# Minibinder variants against a Cerasicoccus DUF4192 protein

The target was a DUF4192 domain-containing protein from Cerasicoccus, possibly a single domain of it.

Target sequence: MAWAMSPEEITATLDRPQGLVLKNRAPLSGKAMGIIDGKLIFRSQRGGGTLDYRYALGEIERLQFPGNEVAFASNELLGAGQDEEALPLMRALYEQRKDYLALLTIGEQAYFARYAELEFKLGDPYAGLGAGLSLLPAIQDPQLKRTVDDLVLLGYYRLPLKQNTRQLANDWIANHEPYGPSALGYYVLGRMEFDQDNYESALWRTLEPVALSSQFPMDYLDYCYALAIAACVELENETEEQSLRQEMAQRGIAWPNIDDLAAYQEPAANPLKTEPTKP

Starting minibinder, 92 residues: MNERFEELIEKLYEYLNPEARARLEEIEDPVKERYPIFLSLPSEESADAFVKLLRKIIRILAELSDPEFADKLAEIYEEMAEVFLEEWRRRR

Here is the predicted structure of the unmutated complex.
């Protein structure tokens, strides 16, 4: 049964006191009032009065926010496949904590990476990209950072920001050299070339991860195969097209769900084509 | 496939420890399959891309293997690149 919370219940839950966990001192209860000049301003009652305390970020273990009930409700909805209903709950938590992402646990950062993905896919894609960009400098876990790198790169690729996308894809590749768990940067660069009818460049950019992938699992490898095959079709390189299709099939790689590449999924139904006639 | 290029791949095995040899065994066939694809591409940029792919492979192998042979692996890489580029140019 999905958990239902009214907007008033959400607000009341999120207004509860926060916890400040310090590395070498007793924790405080109160409210984060922002980060100014690299210091957290934390309003607490201590010693019989309300005071704004200033802590360098290096003194802080983590900042704990209320709202476990909201997070639980969103996770119940996600588990039920009700992503659209979960998104407003996740957004409310993100708005509560977005200025303090570096002070959160890895689990909380992962939750907000999921939020960014859903906001991009189902909500406001610019807000989703913005959340990914805010998360990147906060995340220290390498695996989570790579996940968010992919989201940010996809955001730049799909939104009208293509000049920044080329630089980000090159930076993405440099940060994952010689290879990593994802081929996304190679696909993005290859696709930008493909969209400009630079089919030879699209082909060689995507052939690299295809050649290296036998060593590691690699996300977006299917995208690279599909684009390489599409480039071969446009170059009229039937020998290499056939070789790549056979390799893709032998490896059990299914054609990716990319609408404008769907036309390349099947070889031409009849290999007969009008022979070139020269006068 | 160019016979000299295949000879150079086999020569790599002489300078690799067991871990690096296992890695080359995984990559060898994919690299051989890419050789004719890149030979068919007319631009100098595409030929350079294959040379860069070879360089990445040699770097991977050198990082897994004894640093004592790093210069020899680099020498073999240079020769592999030259063999490919000479064949590529001849087909122009």
């Amino acid at each position: 049964m999905a958990w239902a919370m009214s907007p008033e219940e959400i607000t009341a839950t999120l207004d509860r006191p926060q916890g400040l966990v310090l590395k070498n001192r007793a924790p405080l209860s109160g409210k984060a009032m922002g980060i100014i000049d690299g210091k957290l301003i934390f309003r607490s009652q201590r010693g019989g009065g309300t005071l704004d305390y200033r802590y360098a970020l290096g003194e802080i273990e983590r900042l704990q926010f209320p709202g476990n009930e909201v997070a639980f409700a969103s996770n119940e909805l996600l588990g039920a496949g009700q992503d659209e209903e979960a998104l407003p709950l996740m957004r409310a938590l993100y708005e509560q904590r977005k200025d303090y992402l570096a002070l959160l646990t890895i689990g909380e950062q992962a939750y907000f990476a999921r939020y960014a993905e859903l906001e991009f896919k189902l909500g406001d894609p610019y807000a989703g990209l913005g959340a990914g960009l805010s998360l990147l400098p906060a995340i220290q876990d390498p695996q989570l950072k790579r996940t968010v790198d992919d989201l940010v790169l996809l955001g730049y690729y799909r939104l009208p920001l293509k000049q920044n996308t080329r630089q980000l894809a090159n930076d993405w590749i440099a940060n994952h050299e010689p290879y990593g768990p994802s081929a996304l940067g190679y696909y993005v660069l290859g696709r930008m070339e493909f969209d400009q009818d630079n089919y030879e460049s699209a082909l060689w950019r995507t052939l690299e991860p295809v050649a290296l992938s036998s060593q590691f699992p690699m996300d977006y490898l299917d995208y690279c195969y599909a684009l390489a095959i599409a480039a071969c079709v446009e170059l009229e390189n039937e020998t290499e097209e056939q070789s790549l299709r056979q390799e893709m099939a032998q490896r059990g790689i299914a054609w990716p769900n990319i609408d404008d590449l769907a036309a390349y999924q099947e070889p031409a139904a009849n290999p007969l084509k009008t022979e070139p006639t020269k006068p | 496939m160019n016979e000299r290029f295949e000879e150079l791949i086999e020569k790599l095995y002489e300078y690799l420890n067991p871990e690096a040899r296992a890695r080359l065994e995984e990559i060898e066939d994919p690299v051989k399959e890419r050789y004719p694809i890149f030979l068919s591409l007319p631009s100098e940029e595409s030929a350079d891309a294959f040379v860069k792919l070879l360089r990445k492979i040699i770097r991977i192998l050198a990082e897994l293997s004894d640093p004592e042979f790093a210069d020899k692996l680099a020498e073999i890489y240079e020769e592999m690149a030259e063999v490919f580029l000479e064949e590529w140019r001849r087909r122009r």

The site centered on a target helix bearing the nonpolar W204, L207, A211 and L212, followed by a loop from S213 to Q215. Acidic residues, including E177, E200, E240 and E247, lay around this patch. Below, residues numbered above 92 belong to the target and the rest to the binder.

All structures and outcomes were computed rather than measured, and may be mistaken. Each variant was compared with the template, the best design up to that point.

## 1. P30R

P30R was strongly favored by the calculation and became the template. In binder helix 2, proline had simply rested against target A211. Arginine kept that contact, reached E247 and R251, and hydrogen-bonded to the backbone of V210, A211 and S213. These bonds probably outweighed both the nearby positive charge of R251 and the loss of binder K56's links to E177 and Y186.

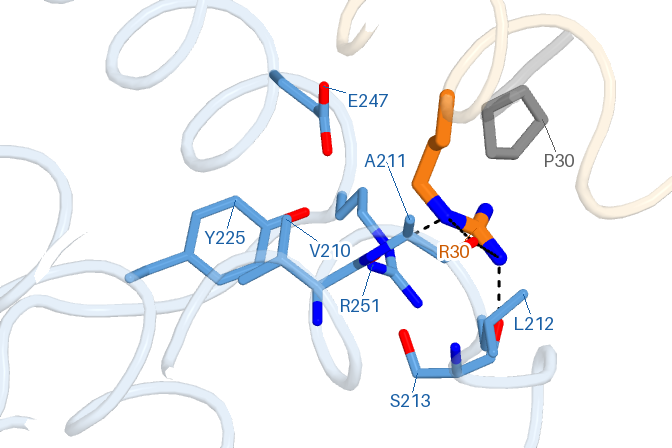
P30R, with the old side chain gray, the new one orange, and target residues including V210, A211, S213 and R251 blue. These views use one predicted model apiece and draw its polar contacts as dashes; some don't hold up in repeat predictions, and the text doesn't count them.

## 2. E45R

The calculation was indifferent to E45R, so the template stood. The helix 3 glutamate had leaned on target W204, whereas arginine sat near the like-charged R205. Neither difference appeared to matter much.

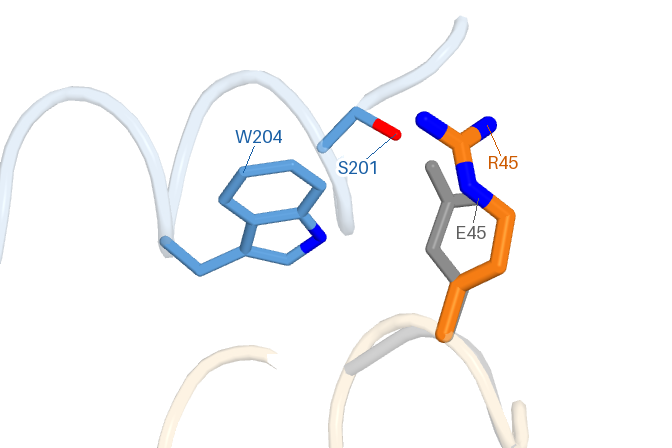
E45R beside target S201 and W204.

## 3. R34M

R34M was strongly disfavored. Methionine preserved this helix 2 position's packing against target L207 and A211 but could not form arginine's salt bridge to E247. Binder R30 paired with E247 instead, apparently without making up the loss.

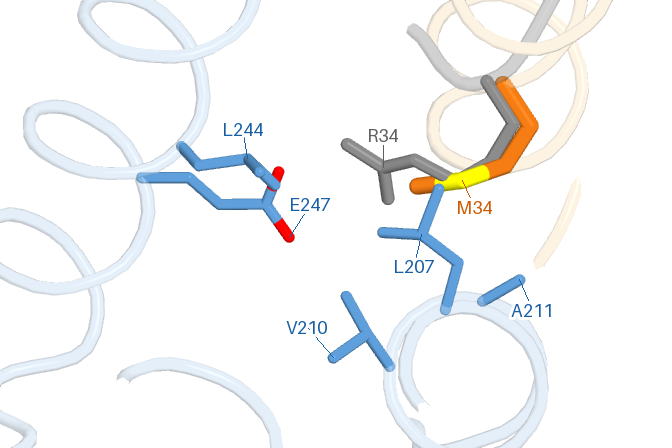
R34M with target L207, A211 and E247.

## 4. R34Y

The calculation heavily disfavored R34Y as well. Tyrosine also lay against target L207 and A211 and left E247 to R30, while binder E26 lost its hold on S214 and Q215. Aromatic bulk seemed no replacement for a positive charge.

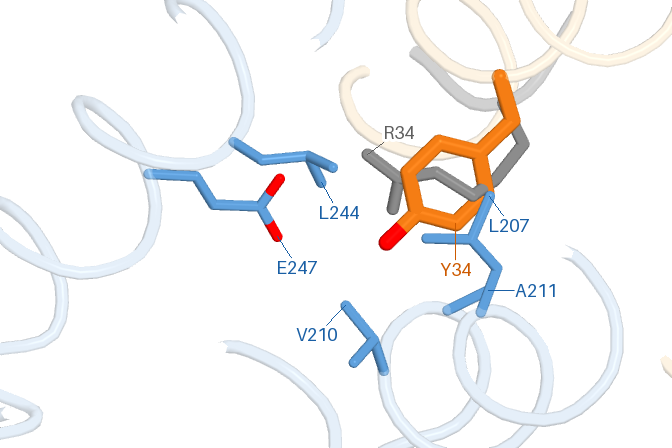
R34Y among target L207, A211, L244 and E247.

## 5. R23H

R23H, in helix 2, was disfavored. Arginine had donated a hydrogen bond to the backbone of target L212; the shorter histidine settled against Y179 instead. Losing that bond may explain the result, although binder K56 regained one to Y186.

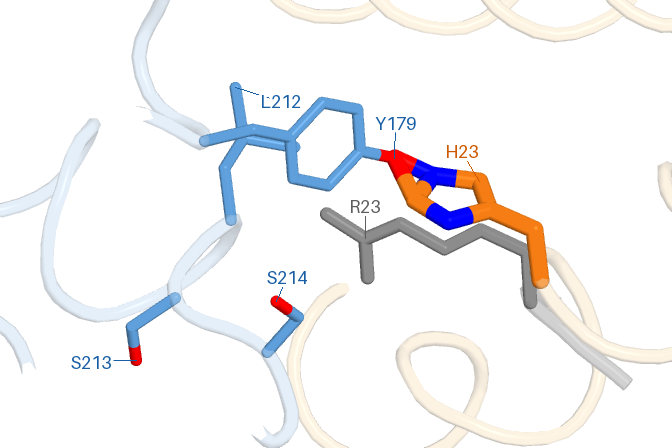
R23H near target Y179, L212 and S214.

## 6. L41V

For L41V, the outcome was strongly unfavorable. From the loop between binder helices 2 and 3, leucine had reached target E200 and L203, while valine only grazed E200. The backbone hydrogen bond between binder S43 and E200 also disappeared, suggesting that leucine's length helped seat the whole loop.

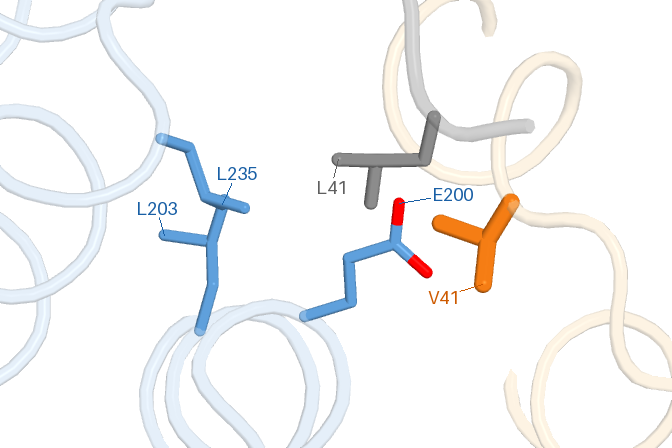
L41V with target E200, L203 and L235.

## 7. R30W

The calculation strongly disfavored R30W. Tryptophan could not be placed reliably, so there were no new contacts to interpret. Its rigid ring would be unlikely to reproduce arginine's hydrogen bonds to the target backbone.

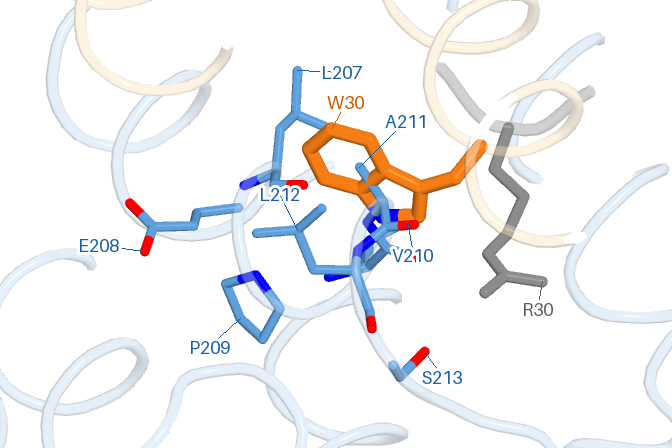
R30W laid onto the template's pose, with target residues L207 through S213.

## 8. R34N

R34N was also strongly disfavored. The short, neutral asparagine hardly reached target L207 and A211 and made no salt bridge to E247. Binder R30 lost its bond to S213, and E26 its loop contacts. Since methionine and tyrosine had kept the packing and still fared badly, the missing charge was the likeliest common cause.

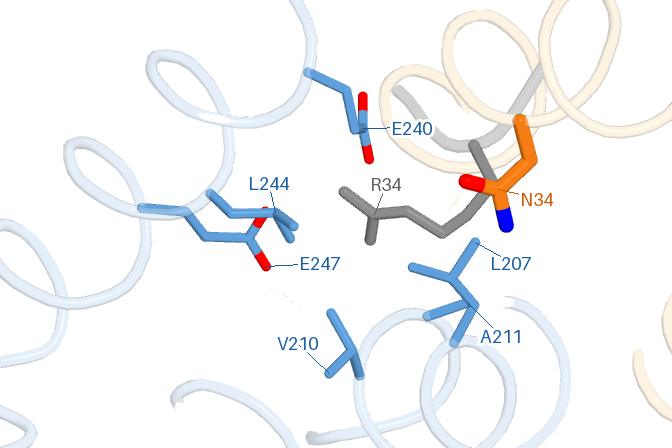
R34N facing target L207, A211, E240 and E247.

## 9. S46P

The calculation disfavored S46P. Early in helix 3, serine had hydrogen-bonded to target E200; proline, which has no hydroxyl, lay against W204. Binder S43 lost its backbone bond to E200 too, so the nonpolar contact seemed a poor exchange for this polar network.

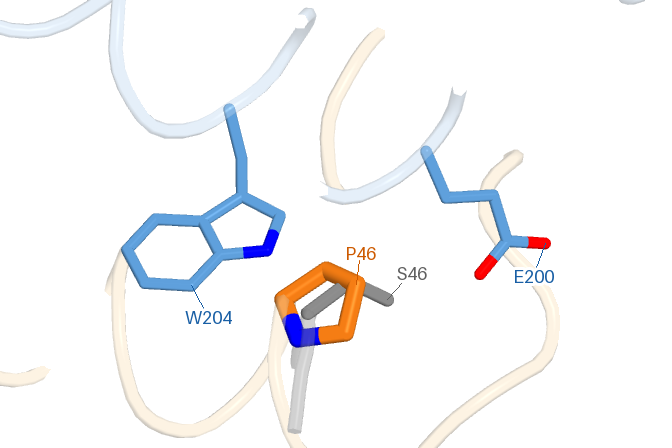
S46P next to target E200 and W204.

## 10. R23E

The charge reversal R23E was disfavored. Glutamate formed hydrogen bonds to target S214 and Q215 but gave up the one to the L212 backbone, as histidine had. Binder E26 also lost its loop contacts, and R30 its bond to S213. New bonds elsewhere, including binder E63 to target Y179, apparently did not compensate.

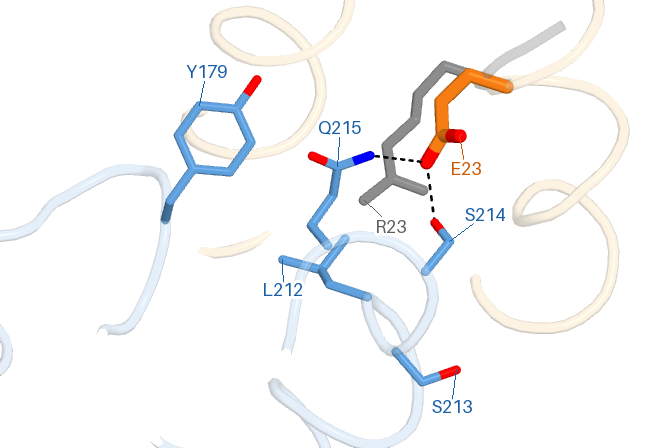
R23E with target Y179, L212, S214 and Q215.

## 11. R30K

R30K kept the charge yet was strongly disfavored by the calculation. Lysine still touched target A211 and sat near the positive R251, but lacked the backbone bonds to V210, A211 and S213. This pointed to arginine's branched guanidinium group, which can donate hydrogen bonds in several directions, as the important feature.

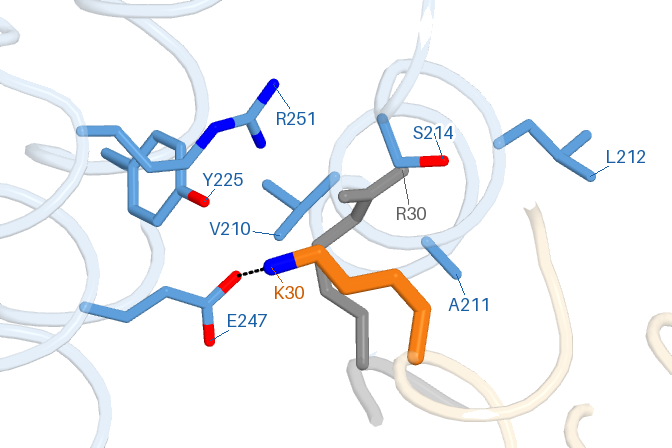
R30K among target V210, A211, E247 and R251.

## 12. P36K

P36K was neither favored nor disfavored, and was not kept. Proline and lysine alike only brushed target E240 from helix 2. Binder R34 gained contacts with L207 and V210 while I37 and E45 lost some packing, with no evident net effect.

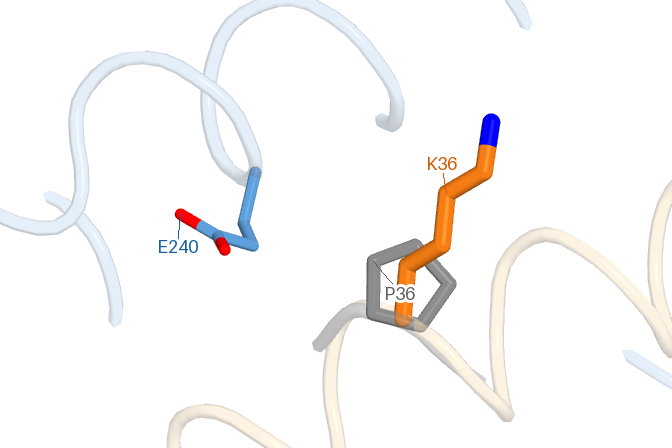
P36K beside target E240.

## 13. S40Y

The calculation strongly disfavored S40Y. At the end of helix 2, serine had scarcely met target N237, and tyrosine found no stable partner. Farther away, binder R23 and E26 lost their bonds to the target backbone. The large ring may have shifted the binder, but the local contacts did not explain so large a penalty.

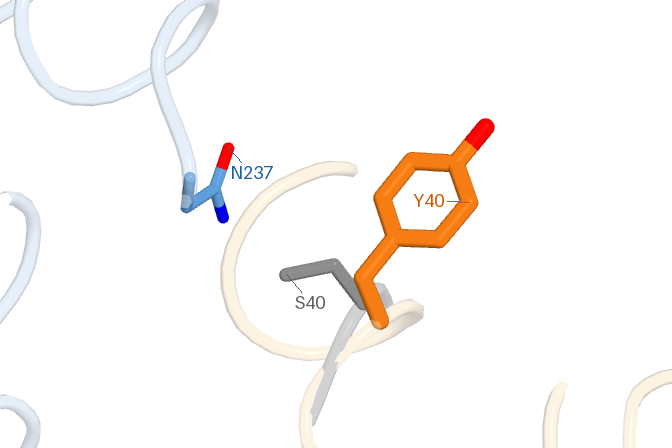
S40Y near target N237.

## 14. I37T

I37T was favored by the calculation, making P30R+I37T the template. This helix 2 isoleucine had packed against target L203, L207, E240 and L244. Threonine retained only E240 but added a hydrogen bond to it. Binder R34 also gained a salt bridge to E240, and K56 a hydrogen bond to Y186. A small polar side chain probably suited the carboxylate better and left room for R34 to approach it.

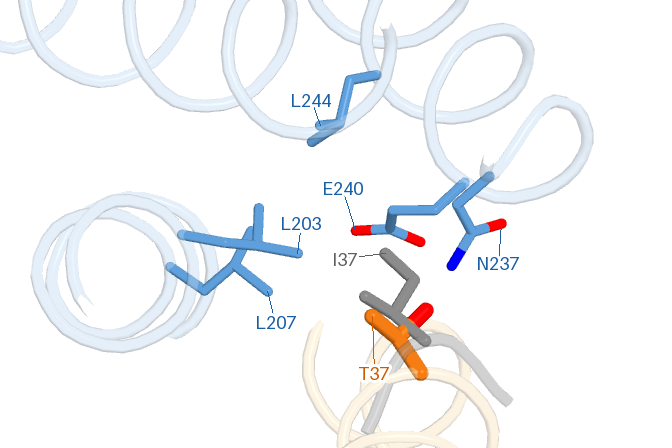
I37T with target L203, L207, E240 and L244.

## 15. E26A

Against the new template, E26A made no appreciable difference and was not retained. The helix 2 glutamate had rested on target Q215, whereas alanine just skimmed S214. That packing therefore seemed dispensable.

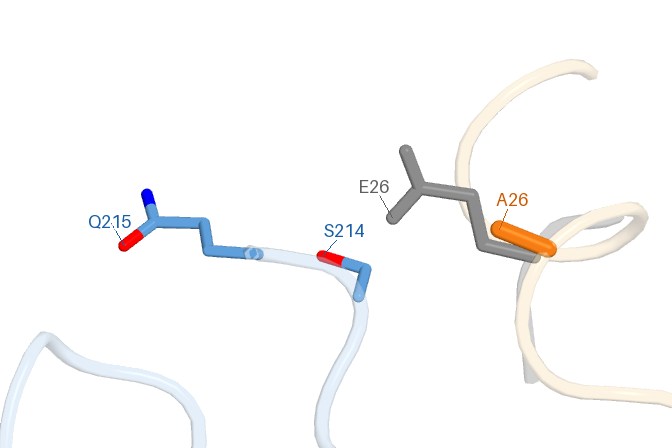
E26A alongside target S214 and Q215.

## 16. F38M

The calculation showed no preference for or against F38M, and the template was unchanged. Phenylalanine in helix 2 had covered target W204 and L207; methionine held only W204. A flexible hydrophobic side chain appeared sufficient here.

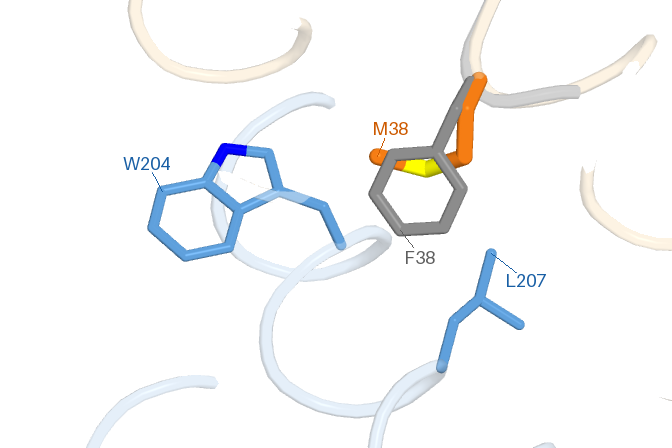
F38M against target W204 and L207.

## The best design and what the target wants

The best design overall was P30R+I37T, which the calculation strongly favored over the start and modelled with a confident interface.

Final sequence: MNERFEELIEKLYEYLNPEARARLEEIEDRVKERYPTFLSLPSEESADAFVKLLRKIIRILAELSDPEFADKLAEIYEEMAEVFLEEWRRRR

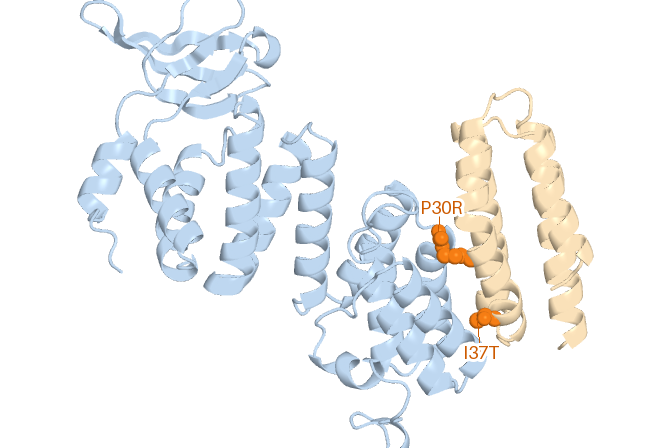
The final complex, with the target pale blue, the binder pale orange, and the side chains introduced by P30R+I37T as orange spheres.

The predictions favored a set of arginines along binder helix 2: R30 bonding to the target backbone at V210, A211 and S213, R34 pairing with E240 and E247, and, with a smaller effect, R23 reaching the L212 backbone. They preferred a small hydroxyl side chain at 37, facing E240. Around target E200, they favored leucine's reach at 41 and serine's hydrogen bond at 46.

Binder F38 covered target W204 and L207, though methionine served about as well. In helix 3, A49, L53, I57 and I60 supplied further packing, while K56 and R59 paired with target E208 and E177; these positions were never varied, so their importance remained untested.

Positions 26, 36 and 45 tolerated the substitutions tried. For predicted binding, the changes to avoid were replacing the arginines at 23, 30 or 34, even with lysine at 30, shortening L41, putting proline at 46 and adding a bulky ring at 40.